The surface covered by this nanobody consisted mostly of loops, with exposed backbone and a hydrophobic patch of tryptophan, leucine and valine, bordered by helices bearing polar and charged side chains. It belonged to a barstar (barnase inhibitor) domain-containing protein from Erythrobacteraceae.

Target sequence: MTEPLDRFESDWIPRLNSGAKTMFKHASPPPAMGLHSAIADTFVAELGYDSIGFNWELLDAAAGSASSRAAIGEITSAIAKDISNPSKDWLGEAAGRQCAADLLNAFDANSLTVVSNRYDGLWNPISGALVEWGFVCFDDANIALLLITEA

Starting nanobody: DVQLVESGGGLVQAGGSLRLSCAASGFAFSKDSMYWGRQAPGKGREWVSGINDDGSKAAYASSVKGRFTISRDNAKNTLYLQMNNLKPEDTALYYCARAETLEDEETRIQYLHWGQGTQVTVSS

Backbone model:
């Protein structure tokens, strides 16, 4: 049986490379202790990216959240339009929201944590790219990075 | 008519200092996050530093942390970058960028507007 994150990757990631660039990786969570920021830093550092500490913004991972910091809305915003050229659709809003929902639904809703490298109007890239939006999602069993950078 | 005009670049010896300025007009400067980016010949654009609207939070690329300081003067609509202990690898076109938030019903995305840049050349 295909694992949910493998299915997400095969369904969506090939569609996310026609403008901005997408990097997606998932694994078992690293043996990090502490806050969400330490777990996220450990994972992205293992992939060769920079650690950003408490610049990871904790998002509201609840599936039905209407919060301005809801993970579903932030991920949708990152993939609906081309972050290199936001006047231009990428997946579009409907497909983008479905992609974001499929990503979040691949995790255990009771333990899911989602962080973003964009915080309160300020971002801190992990790749050094000028325009970037990254998300780390994890539960007890899985961790994933969705990283979108300008072309 | 948004305008971002960088100045203060030039030729400097390694170990030297420069202070860049970015004069902003045509938008509510005090309400937007601002960034410095740079681009060396043949390379992609690199994020250098960012500062939030009131200047209470700043972030830096690891390659410049401890050497560069971003600041803003909202009364003068001006963004600054103090660059100390410059290295040859800091040679680049430096530009400031304004983050404009584009919102619709379900998405909120920031788009960067950037200036033409000011050249910094660090000789060894």
């Amino acid at each position: 049986m295909t694992e949910p994150l493998d299915r997400f990757e095969s369904d969506w990631i090939p569609r996310l490379n026609s403008g901005a660039k997408t990097m997606f990786k998932h694994a078992s969570p690293p043996p990090a202790m502490g806050l969400h920021s330490a777990i996220a830093d450990t994972f992205v550092a293992e992939l060769g990216y920079d650690s950003i500490g408490f610049n990871w913004e904790l998002l509201d991972a609840a599936a039905g959240s209407a919060s301005s910091r809801a993970a579903i809305g932030e991920i949708t915003s990152a993939i609906a339009k081309d972050i290199s050229n936001p006047s231009k659709d990428w997946l579009g809003e409907a497909a983008g929201r479905q992609c974001a929902a499929d990503l979040l639904n691949a995790f255990d809703a009771n333990s899911l944590t989602v962080v973003s490298n964009r915080y309160d109007g300020l971002w801190n890239p992990i790749s050094g790219a000028l325009v970037e939006w990254g998300f780390v999602c994890f539960d007890d069993a899985n961790i994933a990075l969705l990283l979108i950078t300008e072309a | 008519d948004v305008q971002l005009v960088e100045s203060g670049g030039g030729l400097v010896q390694a170990g030297g200092s420069l202070r860049l300025s970015c004069a902003a007009s045509g938008f509510a400067f005090s309400k937007d996050s601002m960034y410095w980016g740079r681009q060396a010949p043949g390379k992609g654009r690199e994020w250098v530093s960012g500062i939030n609207d009131d200047g209470s939070k700043a972030a830096y690329a690891s390659s410049v942390k401890g050497r560069f300081t971003i600041s803003r003067d909202n009364a003068k609509n001006t963004l600054y970058l103090q660059m100390n202990n410059l290295k040859p690898e800091d040679t680049a076109l430096y530009y400031c960028a304004r983050a404009e938030t584009l919102e619709d019903e379900e998405t909120r995305i920031q788009y960067l507007h950037w200036g033409q840049g000011t050249q910094v050349t660090v000789s060894s």

All structures and binding outcomes here were computational predictions, and none was measured. Residues are numbered sequentially along each chain, not by an antibody scheme.

In the starting design, the first incumbent, CDR1 residues S33 and Y35 hydrogen-bonded to the target's backbone. Framework residues R45, W47 and Y95 gathered around target L130, while CDR3 stretched from target W123 to the helices.

## Variant 1: R108I

R108I, in CDR3, sharply decreased predicted affinity. The arginine had used its backbone to hydrogen-bond to target S77, and the mutant could not be placed reliably on the target. Isoleucine retains those backbone groups, so that bond alone did not explain the loss.

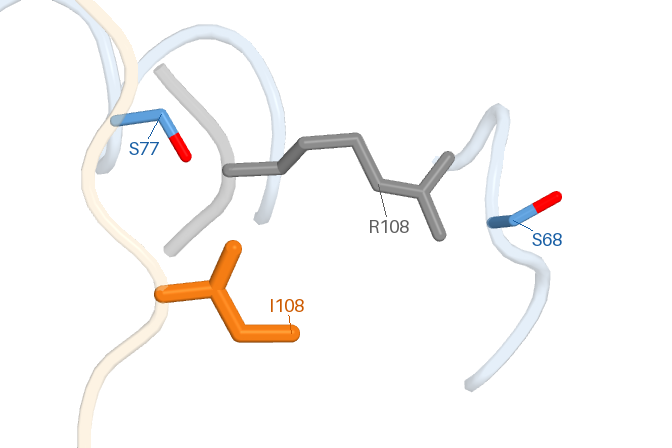
R108I overlaid on the incumbent's pose near target S68 and S77, with the old side chain gray, the new one orange and target residues blue. Each close-up shows one of several predicted models, with close polar atoms joined by dashes; some don't hold up in repeat predictions, and the text doesn't count them.

## Variant 2: E106P, T107L, Q110Y

Together, E106P, T107L and Q110Y were computed to be strongly unfavorable. In the incumbent's CDR3, E106 had formed a salt bridge with target R97, T107 had rested against the helices, and Q110 had met target G121 and W123. No dependable binding mode emerged, and no single mutation could be blamed.

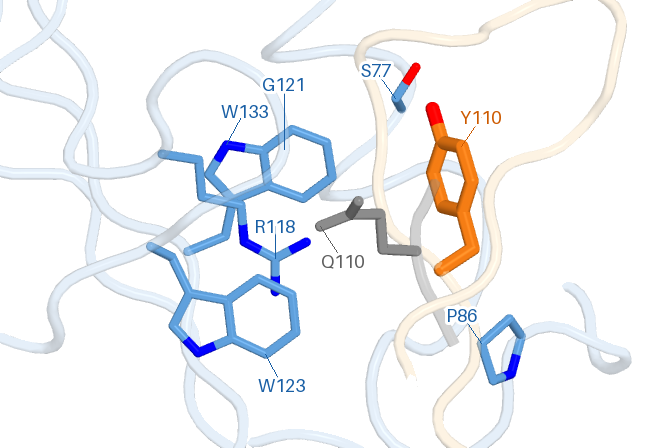
Q110Y superimposed on the incumbent's pose, with target G121, W123 and W133.

## Variant 3: S33T, N52E

Predicted affinity fell steeply with S33T in CDR1 and N52E in CDR2. The serine had bonded to the backbone of target G121, and the asparagine had grazed target L122. The new complex was too uncertain to interpret, although a branched side chain or an added charge may have suited this loop poorly.

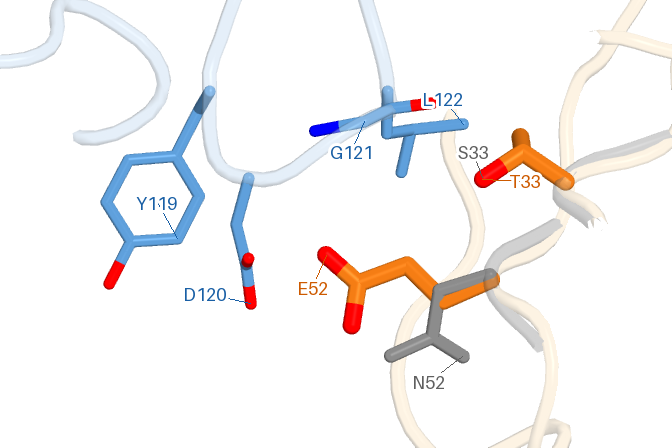
S33T and N52E overlaid on the incumbent's pose beside target Y119, D120, G121 and L122.

## Variant 4: D104G, I109P, L112I

The CDR3 mutations D104G, I109P and L112I greatly decreased predicted affinity. Binder D104 had sat near the like-charged target E93, I109 against target I83 and P86, and L112 against target W123, L130 and V131. The variant found no convincing placement. Glycine loosens a backbone and proline constrains it, so altered loop shape may have outweighed any relief of repulsion.

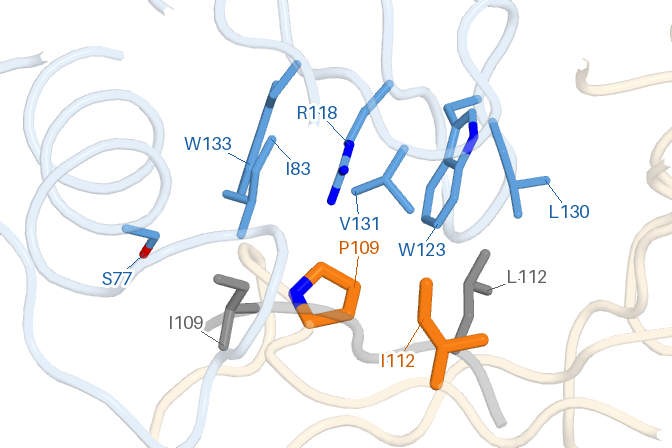
I109P and L112I laid onto the incumbent's pose, with target I83, W123, L130 and V131.

## Variant 5: T107L, R108I, L112S

Combining T107L, R108I and L112S was computed to be unfavorable. Binder position 107 went from packing against target T76, S77 and E93 to glancing contacts. I108 met target K81 and P86 but lacked the backbone bond to S77, and S112 left the hydrophobic patch. The new packing apparently could not offset these losses.

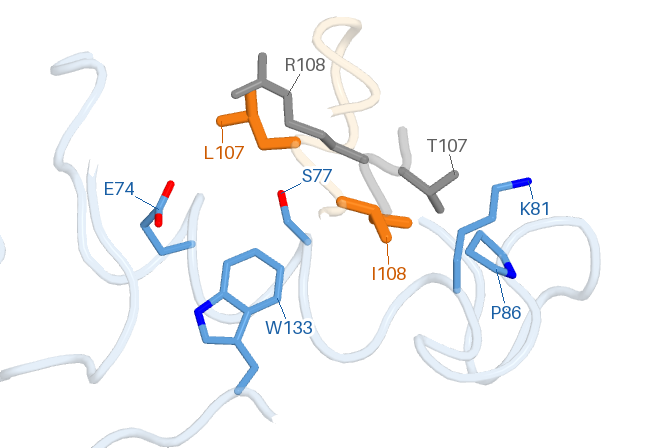
T107L and R108I near target S77, K81 and P86, with the old binder laid onto the new pose.

## Variant 6: K57R

K57R, in CDR2, increased predicted affinity, and this variant became the incumbent. Both lysine and arginine lay against target Y119. Arginine's flat guanidinium group may suit an aromatic ring better, but the contacts showed no clear cause, and binder W47 and Q110 even lost some packing.

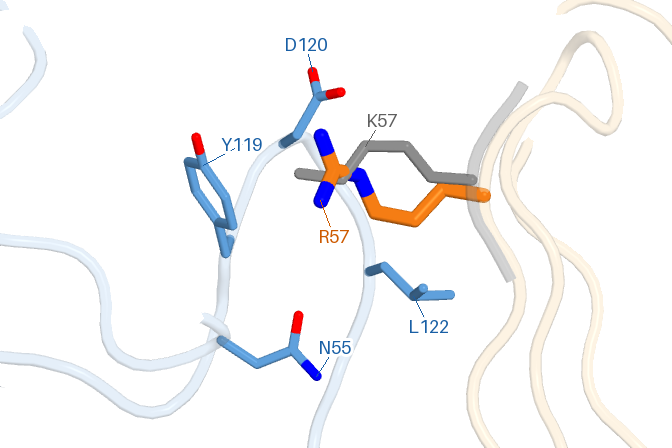
K57R with target N55, Y119, D120 and L122.

## Variant 7: E106D, L112F

A large decrease in predicted affinity followed E106D and L112F. The shorter acid kept the salt bridge to target R97, while phenylalanine retained target W123 and V131 but lost L130. Despite new packing elsewhere, binder Y35 lost its bond to the backbone of target W123, suggesting that the pair disturbed the neighboring fit.

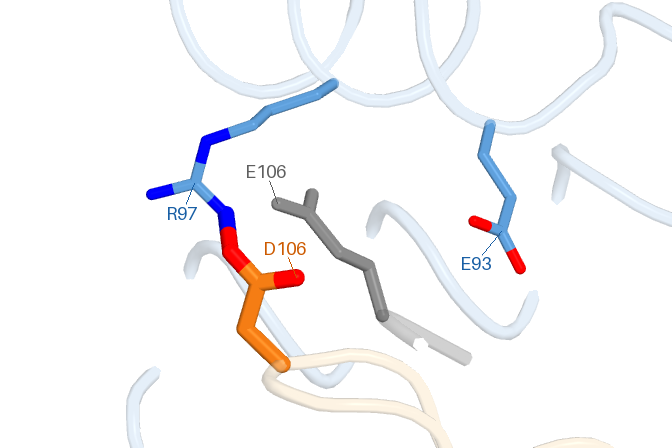
E106D with target E93 and R97.

## Variant 8: L102W

On its own, L102W was computed to be highly unfavorable. This CDR3 leucine had only brushed target P86, yet the tryptophan variant had no trustworthy bound arrangement. The bulky ring may have crowded the interface or reshaped the loop, since light contact need not mean spare room.

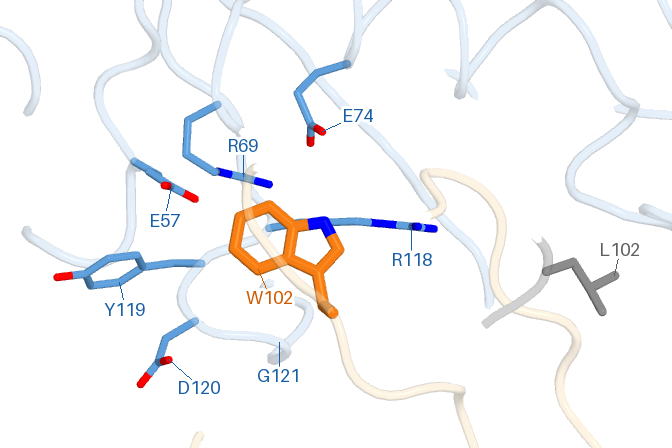
L102W overlaid on the incumbent's pose, with target R69, E74, R118 and Y119.

## Variant 9: E106P, I109P

Introducing E106P and I109P lowered predicted affinity drastically. The glutamate had paired with target R97, and the isoleucine had leaned on target K81, I83 and P86. The binder's position became uncertain. Proline removes a backbone hydrogen-bond donor and restricts rotation, either of which could have distorted CDR3.

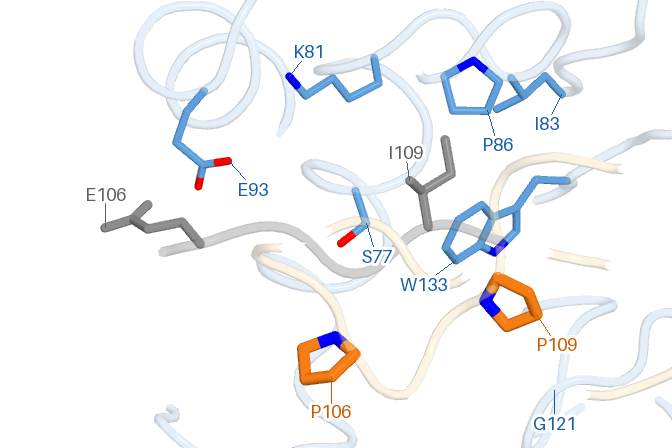
I109P and E106P with target K81, I83, P86 and E93.

## Variant 10: A58T, T107Y, Q110Y

A58T, T107Y and Q110Y were jointly computed to be favorable, and all were carried forward. In CDR2, T58 remained peripheral. Binder Y107 kept target S77 and E93 and extended over T76, A80 and K81. Y110 gave up glutamine's hydrogen bond to target W123 but lay against both W123 and W133.

Broader packing by the rings plausibly helped, though no mutation was isolated. Q110Y had also appeared in variant 2, showing why a combination cannot settle the worth of each member.

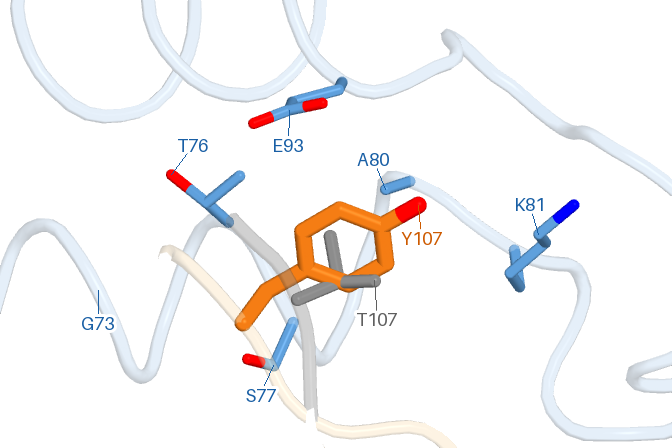
T107Y with target T76, S77, A80, K81 and E93.

## Variant 11: R108I

In the new incumbent, R108I again caused a large drop in predicted affinity. Here arginine had formed a salt bridge with target E74 and a backbone bond to S77, despite the nearby positive charge of target R69. Isoleucine only skimmed target S77 and W133. The long, charged side chain probably helped hold CDR3 against the helix.

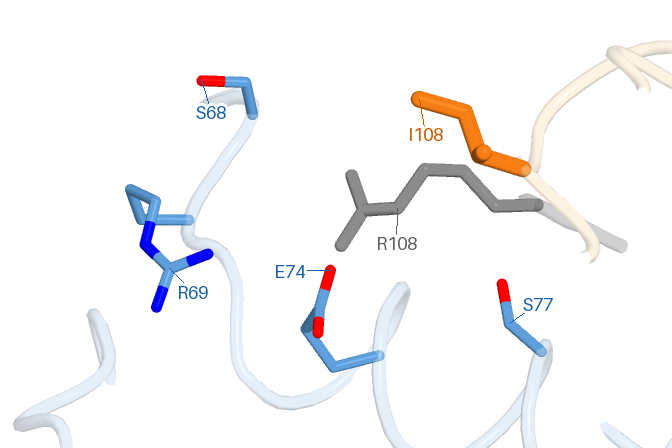
R108I with target S68, R69, E74 and S77.

## Variant 12: A99V, E106P, L112S

Predicted affinity decreased with A99V, E106P and L112S in CDR3. Valine preserved alanine's contact with target W123, but proline lost target E93, and serine lost target W123 and L130. Binder Y110 also parted from W123. Reduced hydrophobic coverage may have outweighed a new hydrogen bond between binder N52 and target D120.

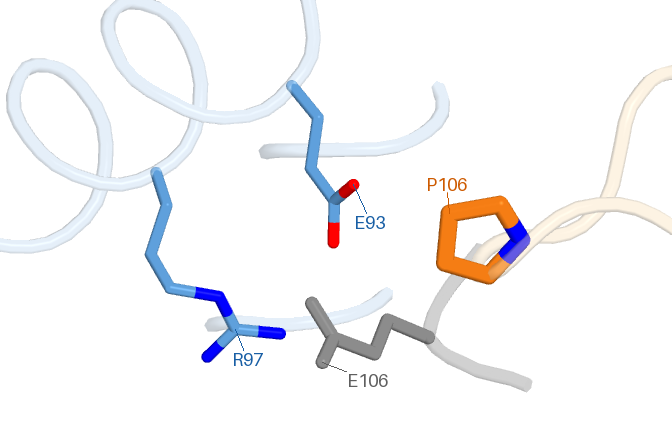
E106P with target E93 and R97.

## Variant 13: E103D, E105D

The pair E103D and E105D was computed to be unfavorable. Neither CDR3 position made a persistent target contact before or after, and some packing was gained elsewhere, so the contacts did not explain the result. Aspartate keeps the charge but might have changed the loop's conformational preferences.

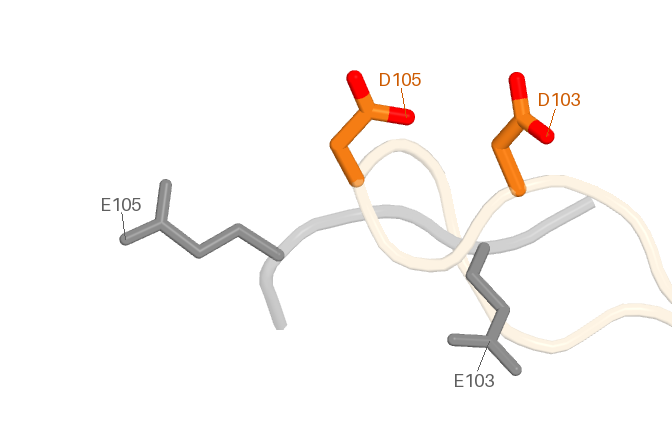
E103D and E105D, with no target residue close enough to be drawn.

## Variant 14: S33N, Y107I

With S33N and Y107I, predicted affinity increased greatly, giving a new incumbent. Binder S33 had by now only rested against target L122, whereas N33 kept that contact and bonded to the backbone of target G121. I107 retained target T76, S77, K81 and E93, giving up A80. Binder R45 also gained a backbone-to-backbone bond with target L130.

Asparagine's longer reach and isoleucine's compact shape may have seated the binder better, but their contributions could not be separated.

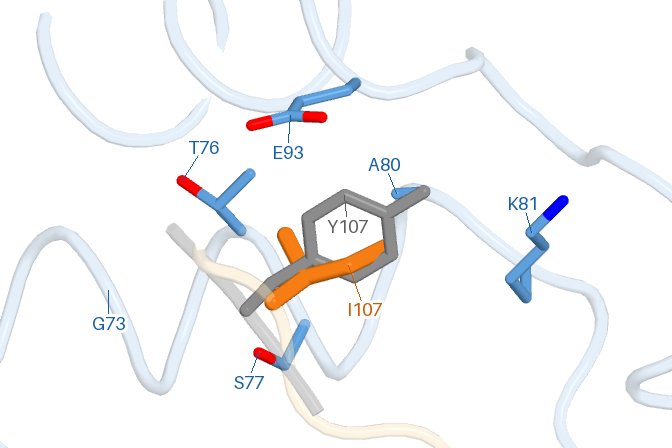
Y107I with target T76, S77, A80, K81 and E93.

## Variant 15: I107L, Y111I, L112S

I107L, Y111I and L112S proved strongly unfavorable in the computation. The binder shifted, and L107 met target E74 in place of isoleucine's former partners. Position 111 exchanged packing against target P86 for a faint contact with V131, and S112 disengaged. Binder Y35, R45 and R57 lost bonds to the target's backbone, suggesting that the CDR3 changes spread across the interface.

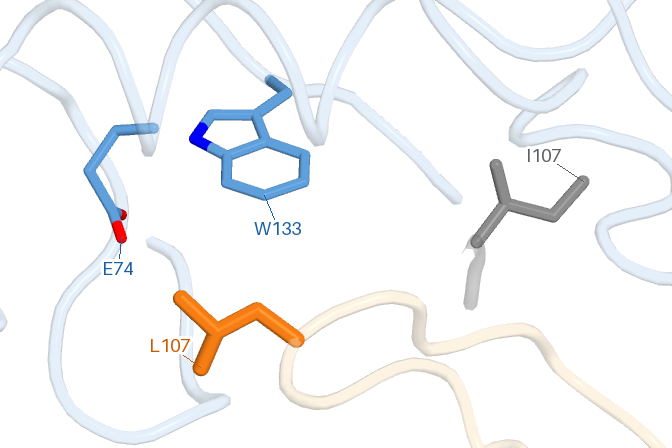
I107L near target E74 and W133, with the old binder laid onto the new pose.

## Variant 16: E105D, I109P

Predicted affinity dropped sharply with E105D and I109P. Binder E105 had scarcely reached target E93, while I109 had pressed against target K81. As with the earlier variants containing I109P, no reliable complex was obtained. This cast suspicion on the proline, although it had not been tested alone.

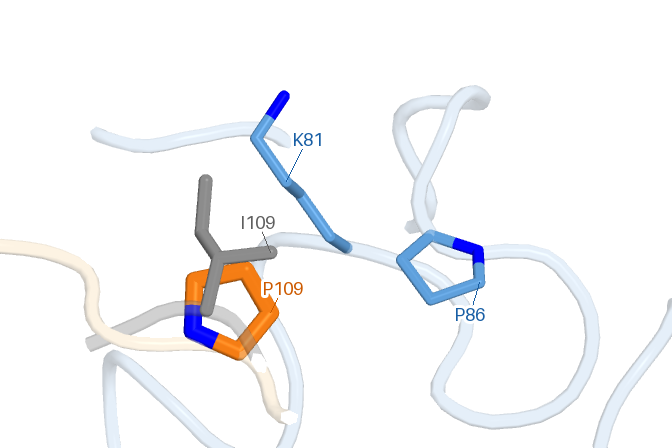
I109P with target K81 and P86.

## Variant 17: E105N, R108F, L112S

The combination of E105N, R108F and L112S was computed to be very unfavorable. Binder E105 had been marginal, but R108 had engaged target S68, E74 and S77, and L112 had covered target W123 and L130. The variant's contacts could not be established. Phenylalanine cannot form a salt bridge and serine offers little nonpolar surface, so both were plausible causes.

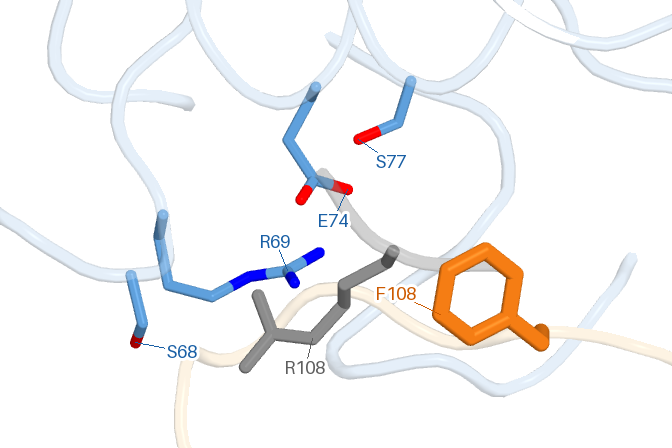
R108F overlaid on the incumbent's pose, with target S68, R69, E74 and S77.

## The resulting design

The best design overall was variant 14, with predicted affinity far above that of the start and a confidently modelled interface. Relative to the starting nanobody, it carried S33N, K57R, A58T, T107I and Q110Y.

Final sequence: DVQLVESGGGLVQAGGSLRLSCAASGFAFSKDNMYWGRQAPGKGREWVSGINDDGSRTAYASSVKGRFTISRDNAKNTLYLQMNNLKPEDTALYYCARAETLEDEEIRIYYLHWGQGTQVTVSS

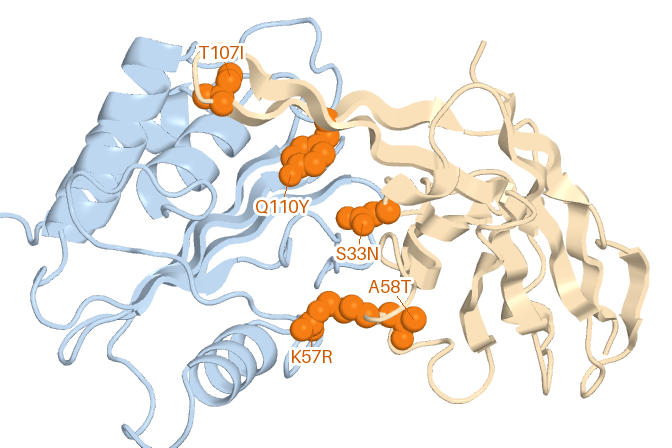
The whole final complex, with the target pale blue, the binder pale orange and side chains that differ from the start as orange spheres.

Along the target's loops, the predictions favored side chains able to both pack and hydrogen-bond: binder N33 and Y35 at target G121 to W123, and R57 at target F54, N55 and Y119. Framework R45, W47 and Y95 surrounded target L130, although they, like Y35, were never varied.

In CDR3, the predictions favored isoleucine at 107 against the helices, arginine at 108 beside target E74, and hydrophobic or aromatic residues at 109 to 112, covering target K81, P86, W123, L130 and W133. Single mutations supported the arginines at 57 and 108, while the other preferences rested on combinations. The changes to avoid, by the same predictions, were a hydrophobic replacement for R108, tryptophan at 102, and shortening both acids at 103 and 105. Less certainly, they included proline at 106 or 109 and replacement of L112.